The site on corrinoid adenosyltransferase from Psychrilyobacter posed a problem of mixed chemistry: a largely helical surface where arginines lay among aromatic rings and small polar groups. A binder had to cover the greasy parts without stranding the charges.

Target sequence: MLKINYMIEAKGVIDELNCHLGKAAAMAKIDLPEVVEEVIEIQKNNFLVSYSLNNKTKITSKNISFLENKEKKYKEIVGKFDGFILQGGSLLGAEIHIARAVNRRLFRQVTYCSATGIHVDGVIFDYLNKLSNYLFILSKYINHRLGVEEIKVYGEQ

Starting design, a 67-residue minibinder: MAFLDLVGASGISASEAVELLNKAYESGEISEETFFALVDFLDDYFNNPLSEKEKEKLAEEVKRAVQ

Modelled complex:
């Protein structure tokens, strides 16, 4: 297992994630300005994730609490999730779903890094996990605010 | 495998689960093939919006597949 390849791949996936979040922030400036600053803050935190791979860890519990506080607020507004949805809705919501999918791939790539001896502090995994959960509820919040219904998926009980 | 029992039962964090998985891999307890399958499992378990019942079902399916 070539550890250099996994670290290079993980840093590339972080860059890809931030590209999608950058597009989302640009779209949000028009569609839902209230979320622009938190999306940009997450892009900044993702630079810290990249720096933290095989290096001094720059993510802390405060970065996780930031996401937790926003997630809790949005859950209260959108209400209970009671099934699976197709990833979509508004264009902005769909862009956030893409970012979430890339973040999941990042979680796997960072896990490969750690298994090959690249130093990755445990807080990085907790951050990426919280970010995935946050991005899911953010997409629902966006669609709620923009008045766009999400398509529910059959067969999920 | 103690890892799968711990993930399913304890409310374990993503960081704790990854640590346990890496220790199992580094010790030689699991193969490289099983390691990659279990990383996919952890991603689904932690990073999909699953109910607790769905998480339990996923863990049981993976436990059967790797044993």
């Amino acid at each position: 297992m070539l550890k250099i390849n996994y670290m290079i791949e993980a840093k590339g996936v972080i860059d890809e994630l931030n590209c999608h979040l950058g597009k989302a922030a640009a779209m949000a400036k028009i569609d839902l300005p209230e979320v622009v600053e938190e999306v940009i803050e997450i892009q900044k935190n993702n630079f810290l994730v990249s720096y933290s791979l095989n290096n001094k860890t720059k993510i802390t519990s405060k970065n996780i609490s930031f996401l937790e506080n926003k997630e809790k607020k949005y859950k209260e507004i959108v209400g209970k999730f009671d099934g699976f949805i197709l990833q979509g809705g508004s264009l902005l919501g769909a862009e956030i779903h893409i970012a979430r999918a890339v973040n999941r791939r990042l979680f796997r790539q960072v896990t490969y890094c750690s298994a090959t001896g690249i130093h990755v502090d445990g807080v990085i995994f907790d951050y990426l996990n919280k970010l995935s959960n946050y991005l899911f509820i953010l997409s629902k919040y966006i669609n709620h605010r923009l008045g766009v219904e999400e398509i529910k998926v059959y067969g999920e009980q | 495998m103690a890892f799968l029992d711990l993930v399913g039962a304890s409310g374990i964090s993503a960081s704790e689960a990854v640590e346990l998985l890496n220790k199992a891999y580094e010790s030689g307890e699991i193969s490289e093939e099983t390691f990659f399958a279990l990383v996919d499992f952890l991603d689904d378990y932690f990073n999909n919006p699953l109910s607790e019942k769905e998480k339990e079902k996923l863990a049981e399916e993976v436990k059967r597949a790797v044993q």

The structures and binding changes described here were predicted by a computational model, not observed in experiments. Every mutation was in the binder, and each trial was compared with the baseline, the best design up to that point.

## Trial 1

Phe46Lys and Glu54Leu came first. Phe46, in the binder's third helix, lay against target Asn129 and hydrogen-bonded to it through the backbone; Glu54, in the fourth, grazed target Phe84. Predicted binding was reduced, and the starting design stayed. Lys46 kept both interactions and Leu54 packed against Phe84, but binder Asn48 lost its hydrogen bond to target Arg104, possibly part of the cost.

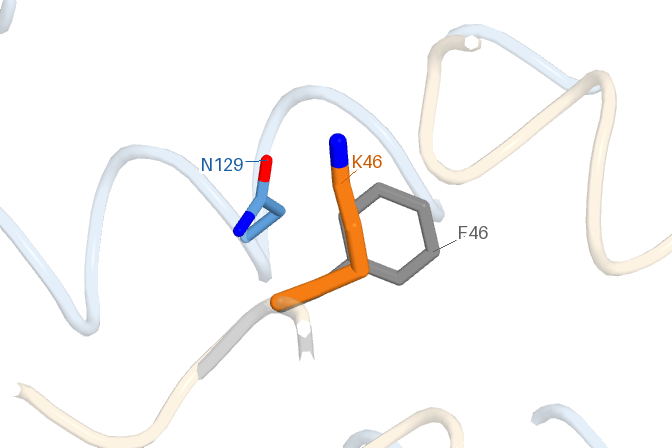
Phe46Lys beside target Asn129, with the old side chain gray, the new one orange and target residues blue, as in every close-up. Throughout, dashed lines are the polar contacts of just the one model drawn; only those that persist from model to model count as bonds in the text.

## Trial 2

Asn22Val was paired with Asn48Ala. Asn22, in the second helix, hydrogen-bonded to target Ser114 and touched Ala115, while Asn48, in a loop, hydrogen-bonded to Arg104. Predicted binding improved, making this the baseline. Val22 nestled against Ser114 and Ala115, Ala48 only brushed Arg104, and binder Val18 and Asn47 reached target Phe107. Better packing may have outweighed the lost hydrogen bonds, though neither mutation was tested alone.

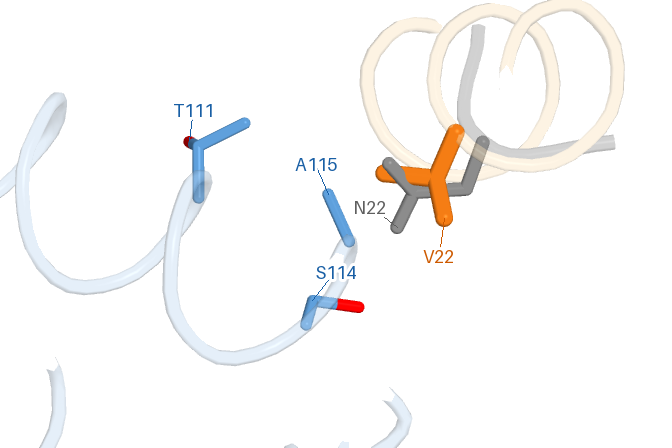
Asn22Val with target Thr111, Ser114 and Ala115.

## Trial 3

Asp40Phe and Asp44Val removed acids from the third helix. Asp40 skimmed target Arg108 and Tyr112, and Asp44 formed a salt bridge with Arg104. The result was less likely to bind, by the model, and was dropped. Phe40 leaned on Arg108, but Val44 scarcely reached Arg104. Giving up negative charge beside arginines probably cost more than the ring repaid.

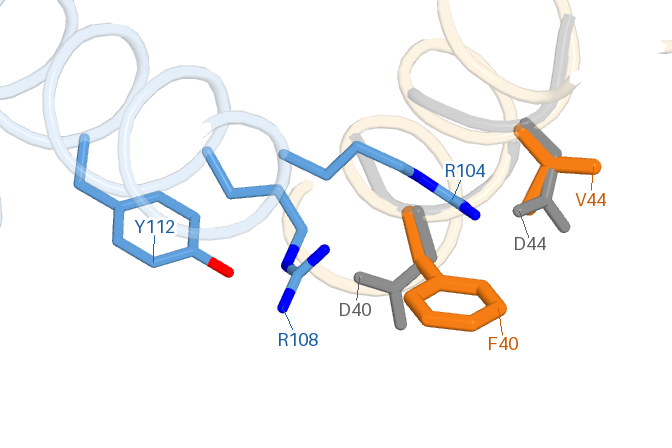
Asp40Phe and Asp44Val with target Arg104, Arg108 and Tyr112.

## Trial 4

Ala14His and Phe35His followed. Ala14, in the second helix, sat against target Phe107 and Asn129; Phe35, in the third, covered Tyr112 and Ala115. Predicted binding was sharply reduced, and the baseline held. The model could not place this binder reliably, so crowding at position 14 and added polarity at 35 remained only candidate explanations.

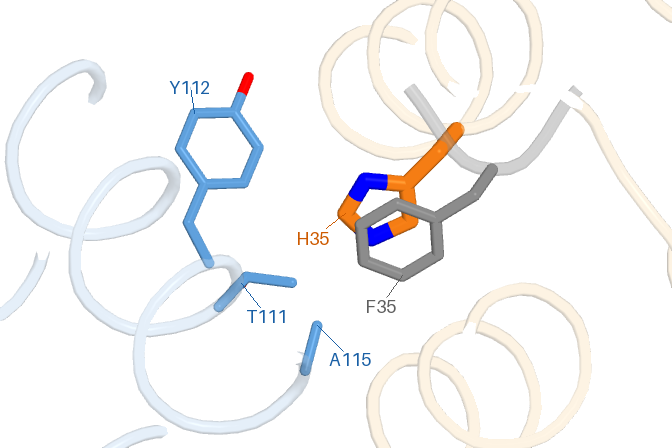
Phe35His with target Thr111, Tyr112 and Ala115.

## Trial 5

Leu4Pro accompanied Glu26Gln. Leu4, in the first helix, had no lasting contact with the target, and Glu26, in the second, lightly touched target Ser114, Ala115 and Gly117. By the model, the design was more likely to bind, and both mutations were carried forward. Pro4 also stayed off the interface, whereas Gln26 hydrogen-bonded to the backbone of Ser114 and Ala115. An amide can donate to backbone carbonyls as a carboxylate cannot, a plausible reason, although an indirect contribution from proline could not be excluded.

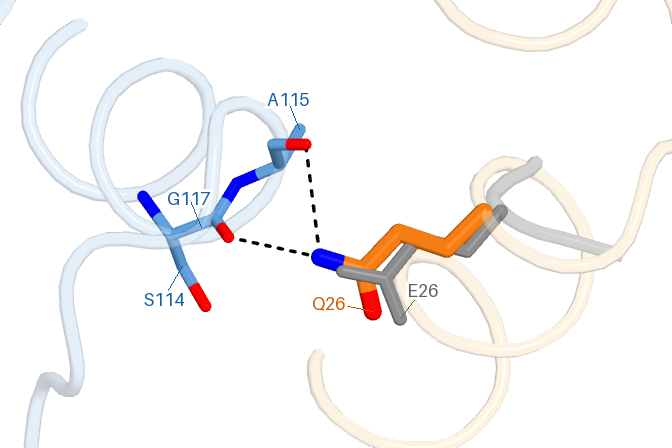
Glu26Gln with target Ser114, Ala115 and Gly117.

## Trial 6

Val18Gln and Gln26Arg both altered the second helix, where Val18 rested on target Phe107 and Phe125 and Gln26 made those backbone hydrogen bonds. The pair reduced predicted binding and was set aside. Gln18 retained only Phe125, and Arg26 bonded to Ala115 but no longer to Ser114. Either polarity beside the rings or weaker backbone bonding could have been responsible.

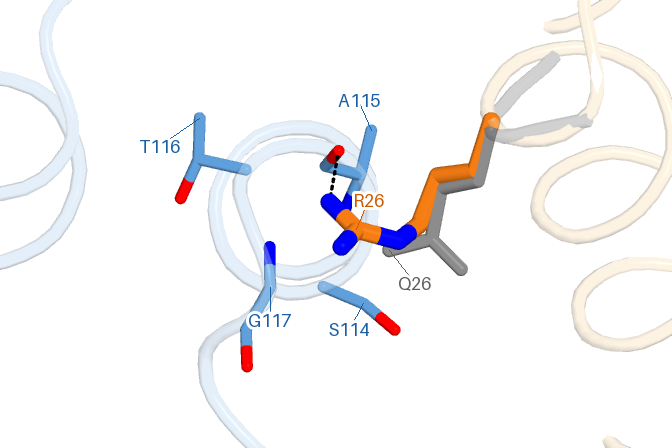
Gln26Arg with target Ser114, Ala115, Thr116 and Gly117.

## Trial 7

Next came Val39Ile and Asp40Ala, neighbors in the third helix. Val39 fitted among target Arg108, Thr111 and Tyr112, with Asp40 at the fringe of Arg108 and Tyr112. Binding was predicted to be reduced, so neither was kept. Ile39 had valine's partners, Ala40 had none, and binder Tyr25, Phe35 and Phe36 lost their baseline contact with target Met1. Extra bulk may have shifted the helix, or the acid may have been missed.

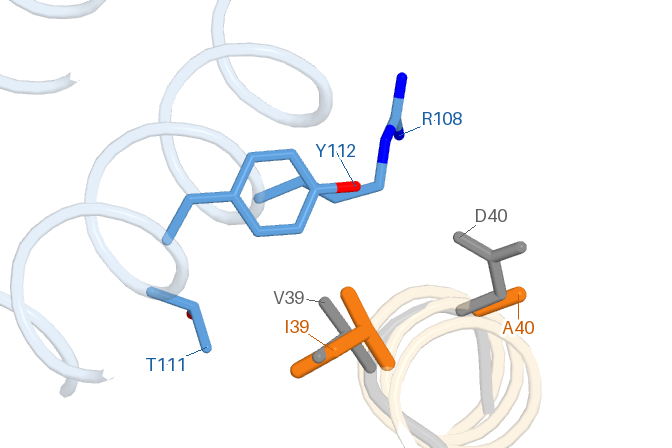
Val39Ile and Asp40Ala with target Arg108, Thr111 and Tyr112.

## Trial 8

Phe35Asp and Phe46His each replaced a phenylalanine. Phe35 lay across target Met1, Tyr112 and Ala115, while Phe46 now engaged Asn129 only through its backbone. The model rated this design far less likely to bind, and it was discarded. No trustworthy bound arrangement emerged. As in trial 4, a polar group at position 35 may have spoiled a hydrophobic patch, though again it had a companion mutation.

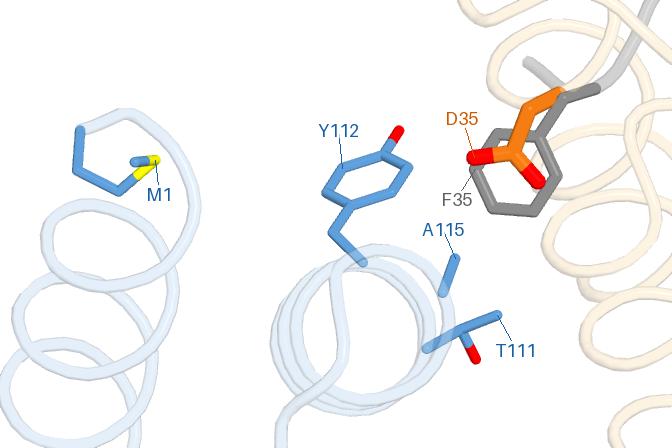
Phe35Asp with target Met1, Thr111, Tyr112 and Ala115.

## Trial 9

Phe46Met was combined with Leu50Ala. Phe46 had its backbone hydrogen bond to target Asn129, and Leu50, in the loop beyond, brushed Phe84. A large reduction in predicted binding left the baseline in place. Met46 kept the bond and added packing on Asn129, while Ala50 lost touch with the target. These contacts did not explain so large an effect; perhaps the original side chains supported the binder's own fold.

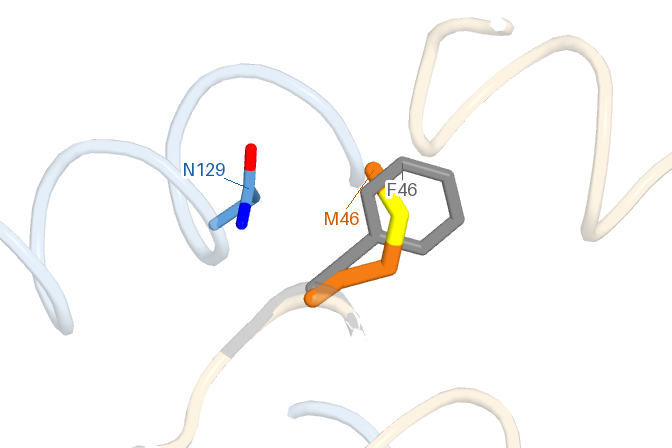
Phe46Met beside target Asn129.

## Trial 10

Val18Ala and Glu19Leu changed adjacent positions in the second helix. Val18 contacted target Phe107 and Phe125, whereas Glu19 had no consistent partner. Predicted binding was essentially unchanged, and the baseline was retained. Both Ala18 and binder Ala14 lost Phe107, but Leu19 joined Ala18 on Phe125, so gains and losses may have balanced.

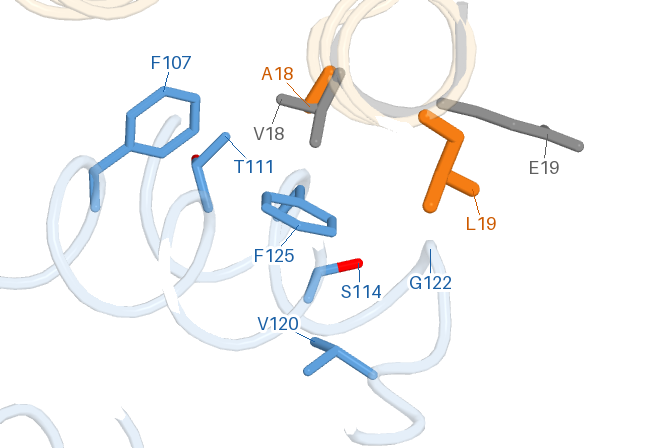
Val18Ala and Glu19Leu with target residues including Phe107, Gly122 and Phe125.

## Trial 11

Glu19Leu returned, this time with Asp44Glu. Glu19 again started without a steady contact, and Asp44 was salt-bridged to target Arg104. The design was about as likely to bind as before, by the model, and was not adopted. Leu19 merely grazed target Ser114 and Gly122, while Glu44 preserved the bridge. Together with trial 3, this suggested that charge mattered more than length at position 44.

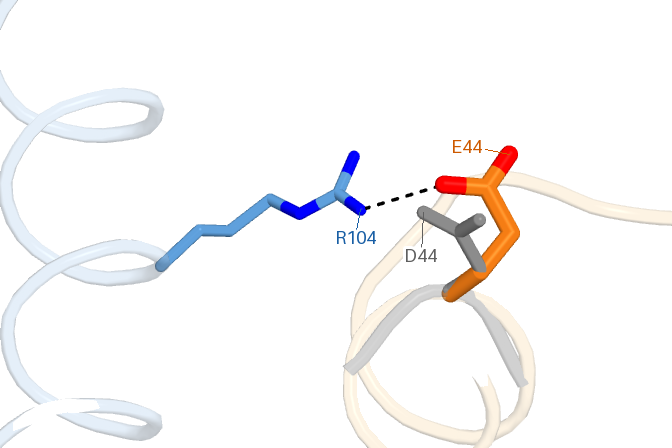
Asp44Glu beside target Arg104.

## Trial 12

Phe36Trp and Asp43Tyr enlarged side chains in the third helix. Phe36 touched target Met1 and Tyr112; Asp43 lay against Arg104 and Arg108, forming salt bridges with both. Predicted binding was greatly reduced, and the pair was rejected. The model gave no dependable complex to inspect. Removing the acid between the arginines was a likely cause, but tryptophan's bulk could also have interfered.

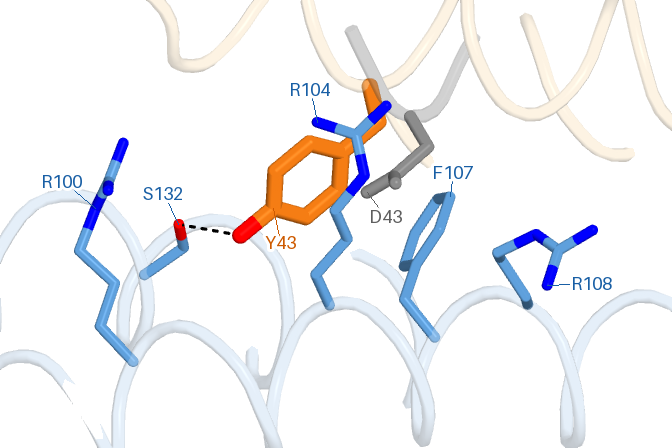
Asp43Tyr with target residues including Arg104, Phe107 and Arg108.

## Trial 13

Val39Arg and Glu54Lys added positive charge. Val39 sat among target Arg108, Thr111 and Tyr112, and Glu54 by now packed against Phe84. The model made this variant less likely to bind, so the baseline stood. Arg39 hydrogen-bonded to the backbone of Arg108 but brought like charges together and left Tyr112. Lys54 hardly touched Phe84, and the contacts with target Met1 disappeared. Repulsion and poorer fit may both have contributed.

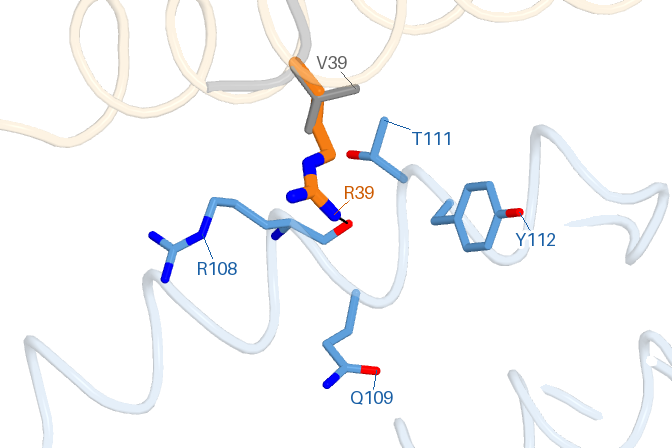
Val39Arg with target Arg108, Gln109, Thr111 and Tyr112.

## Trial 14

Val39Ala and Glu54Ile revisited the same positions, with valine against target Arg108, Thr111 and Tyr112 and glutamate against Phe84. Here predicted binding was reduced, and neither mutation went forward. Ile54 still packed on Phe84, but Ala39 only grazed Thr111 and Tyr112. Alanine probably left the space underfilled, although losing the acid at 54 might also have mattered.

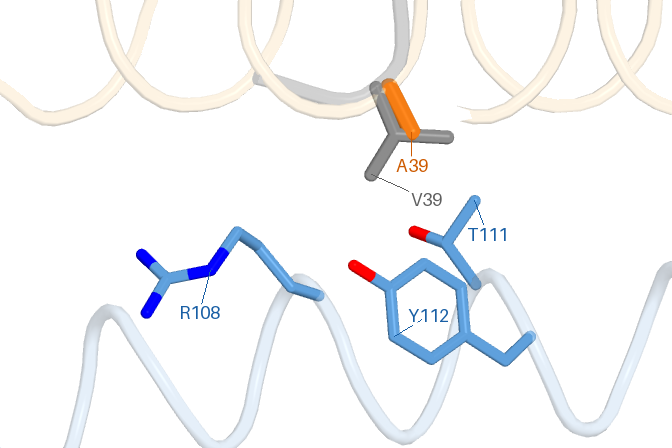
Val39Ala with target Arg108, Thr111 and Tyr112.

## Trial 15

Val39Leu came with Pro49Arg. Val39 had the same target partners, and Pro49, in the loop, rested on target Phe136. By the model, the design became much less likely to bind, and it was abandoned. Leu39 kept valine's contacts, while Arg49 spread over target Phe81, Phe84 and Phe136 but approached the like-charged Arg100. Binder Phe35 and Phe36 left Met1, and Phe46 lost its backbone bond to Asn129. Repulsion, a looser loop or leucine's bulk could have disturbed the fit.

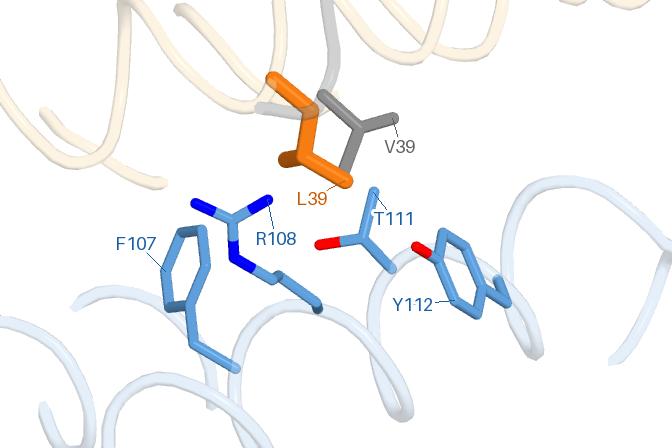
Val39Leu with target Phe107, Arg108, Thr111 and Tyr112.

## Trial 16

Val18Pro was joined by Phe36Tyr. Val18 lay on target Phe107 and Phe125, and Phe36 on Met1 and Tyr112. These mutations reduced predicted binding and were not retained. Pro18 kept both rings, and Tyr36 exchanged Met1 for a hydrogen bond to target Tyr6. However, binder Ser15 lost its hydrogen bonds to target Asp126, perhaps because proline distorted the second helix.

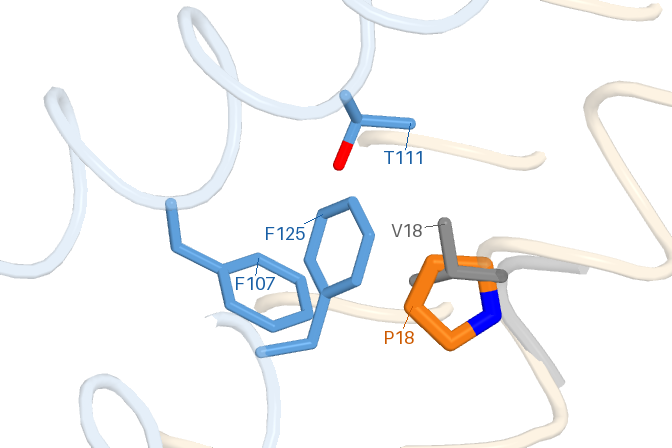
Val18Pro with target Phe107, Thr111 and Phe125.

## What the predictions favored

The best design was that of trial 5, carrying Leu4Pro, Asn22Val, Glu26Gln and Asn48Ala. Its predicted binding was greatly improved over the start, and its interface was modelled with confidence.

Final sequence: MAFPDLVGASGISASEAVELLVKAYQSGEISEETFFALVDFLDDYFNAPLSEKEKEKLAEEVKRAVQ

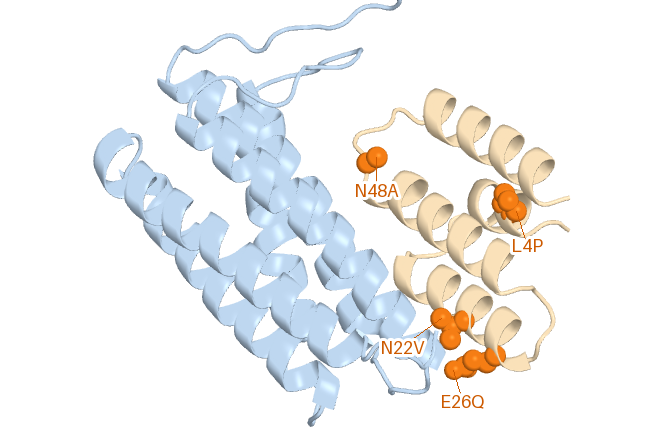
The final complex, with the target pale blue, the binder pale orange and side chains that differ from the start shown as orange spheres.

Because mutations came in pairs, preferences at single positions remained inferences. On the binder's second helix, the predictions favored compact nonpolar side chains at 14, 18 and 22, facing target Phe107, Phe125 and Ala115. They also favored Ser15 bonded to target Asp126, and an amide at 26 for the backbone of Ser114 and Ala115.

On the third helix, they favored phenylalanines at 35 and 36 over target Met1 and Tyr112, valine at 39, and acids at 43 and 44 facing the arginines, with either acid tolerated at 44. Binder Phe46 and Asn47 at target Asn129, Pro49 at Phe136 and Glu54 at Phe84 completed the interface.

The predictions argued against polar groups at 35, resizing Val39, proline at 18, replacing Phe46 or Glu54, and removing acids or adding positive charge near target Arg100, Arg104 and Arg108.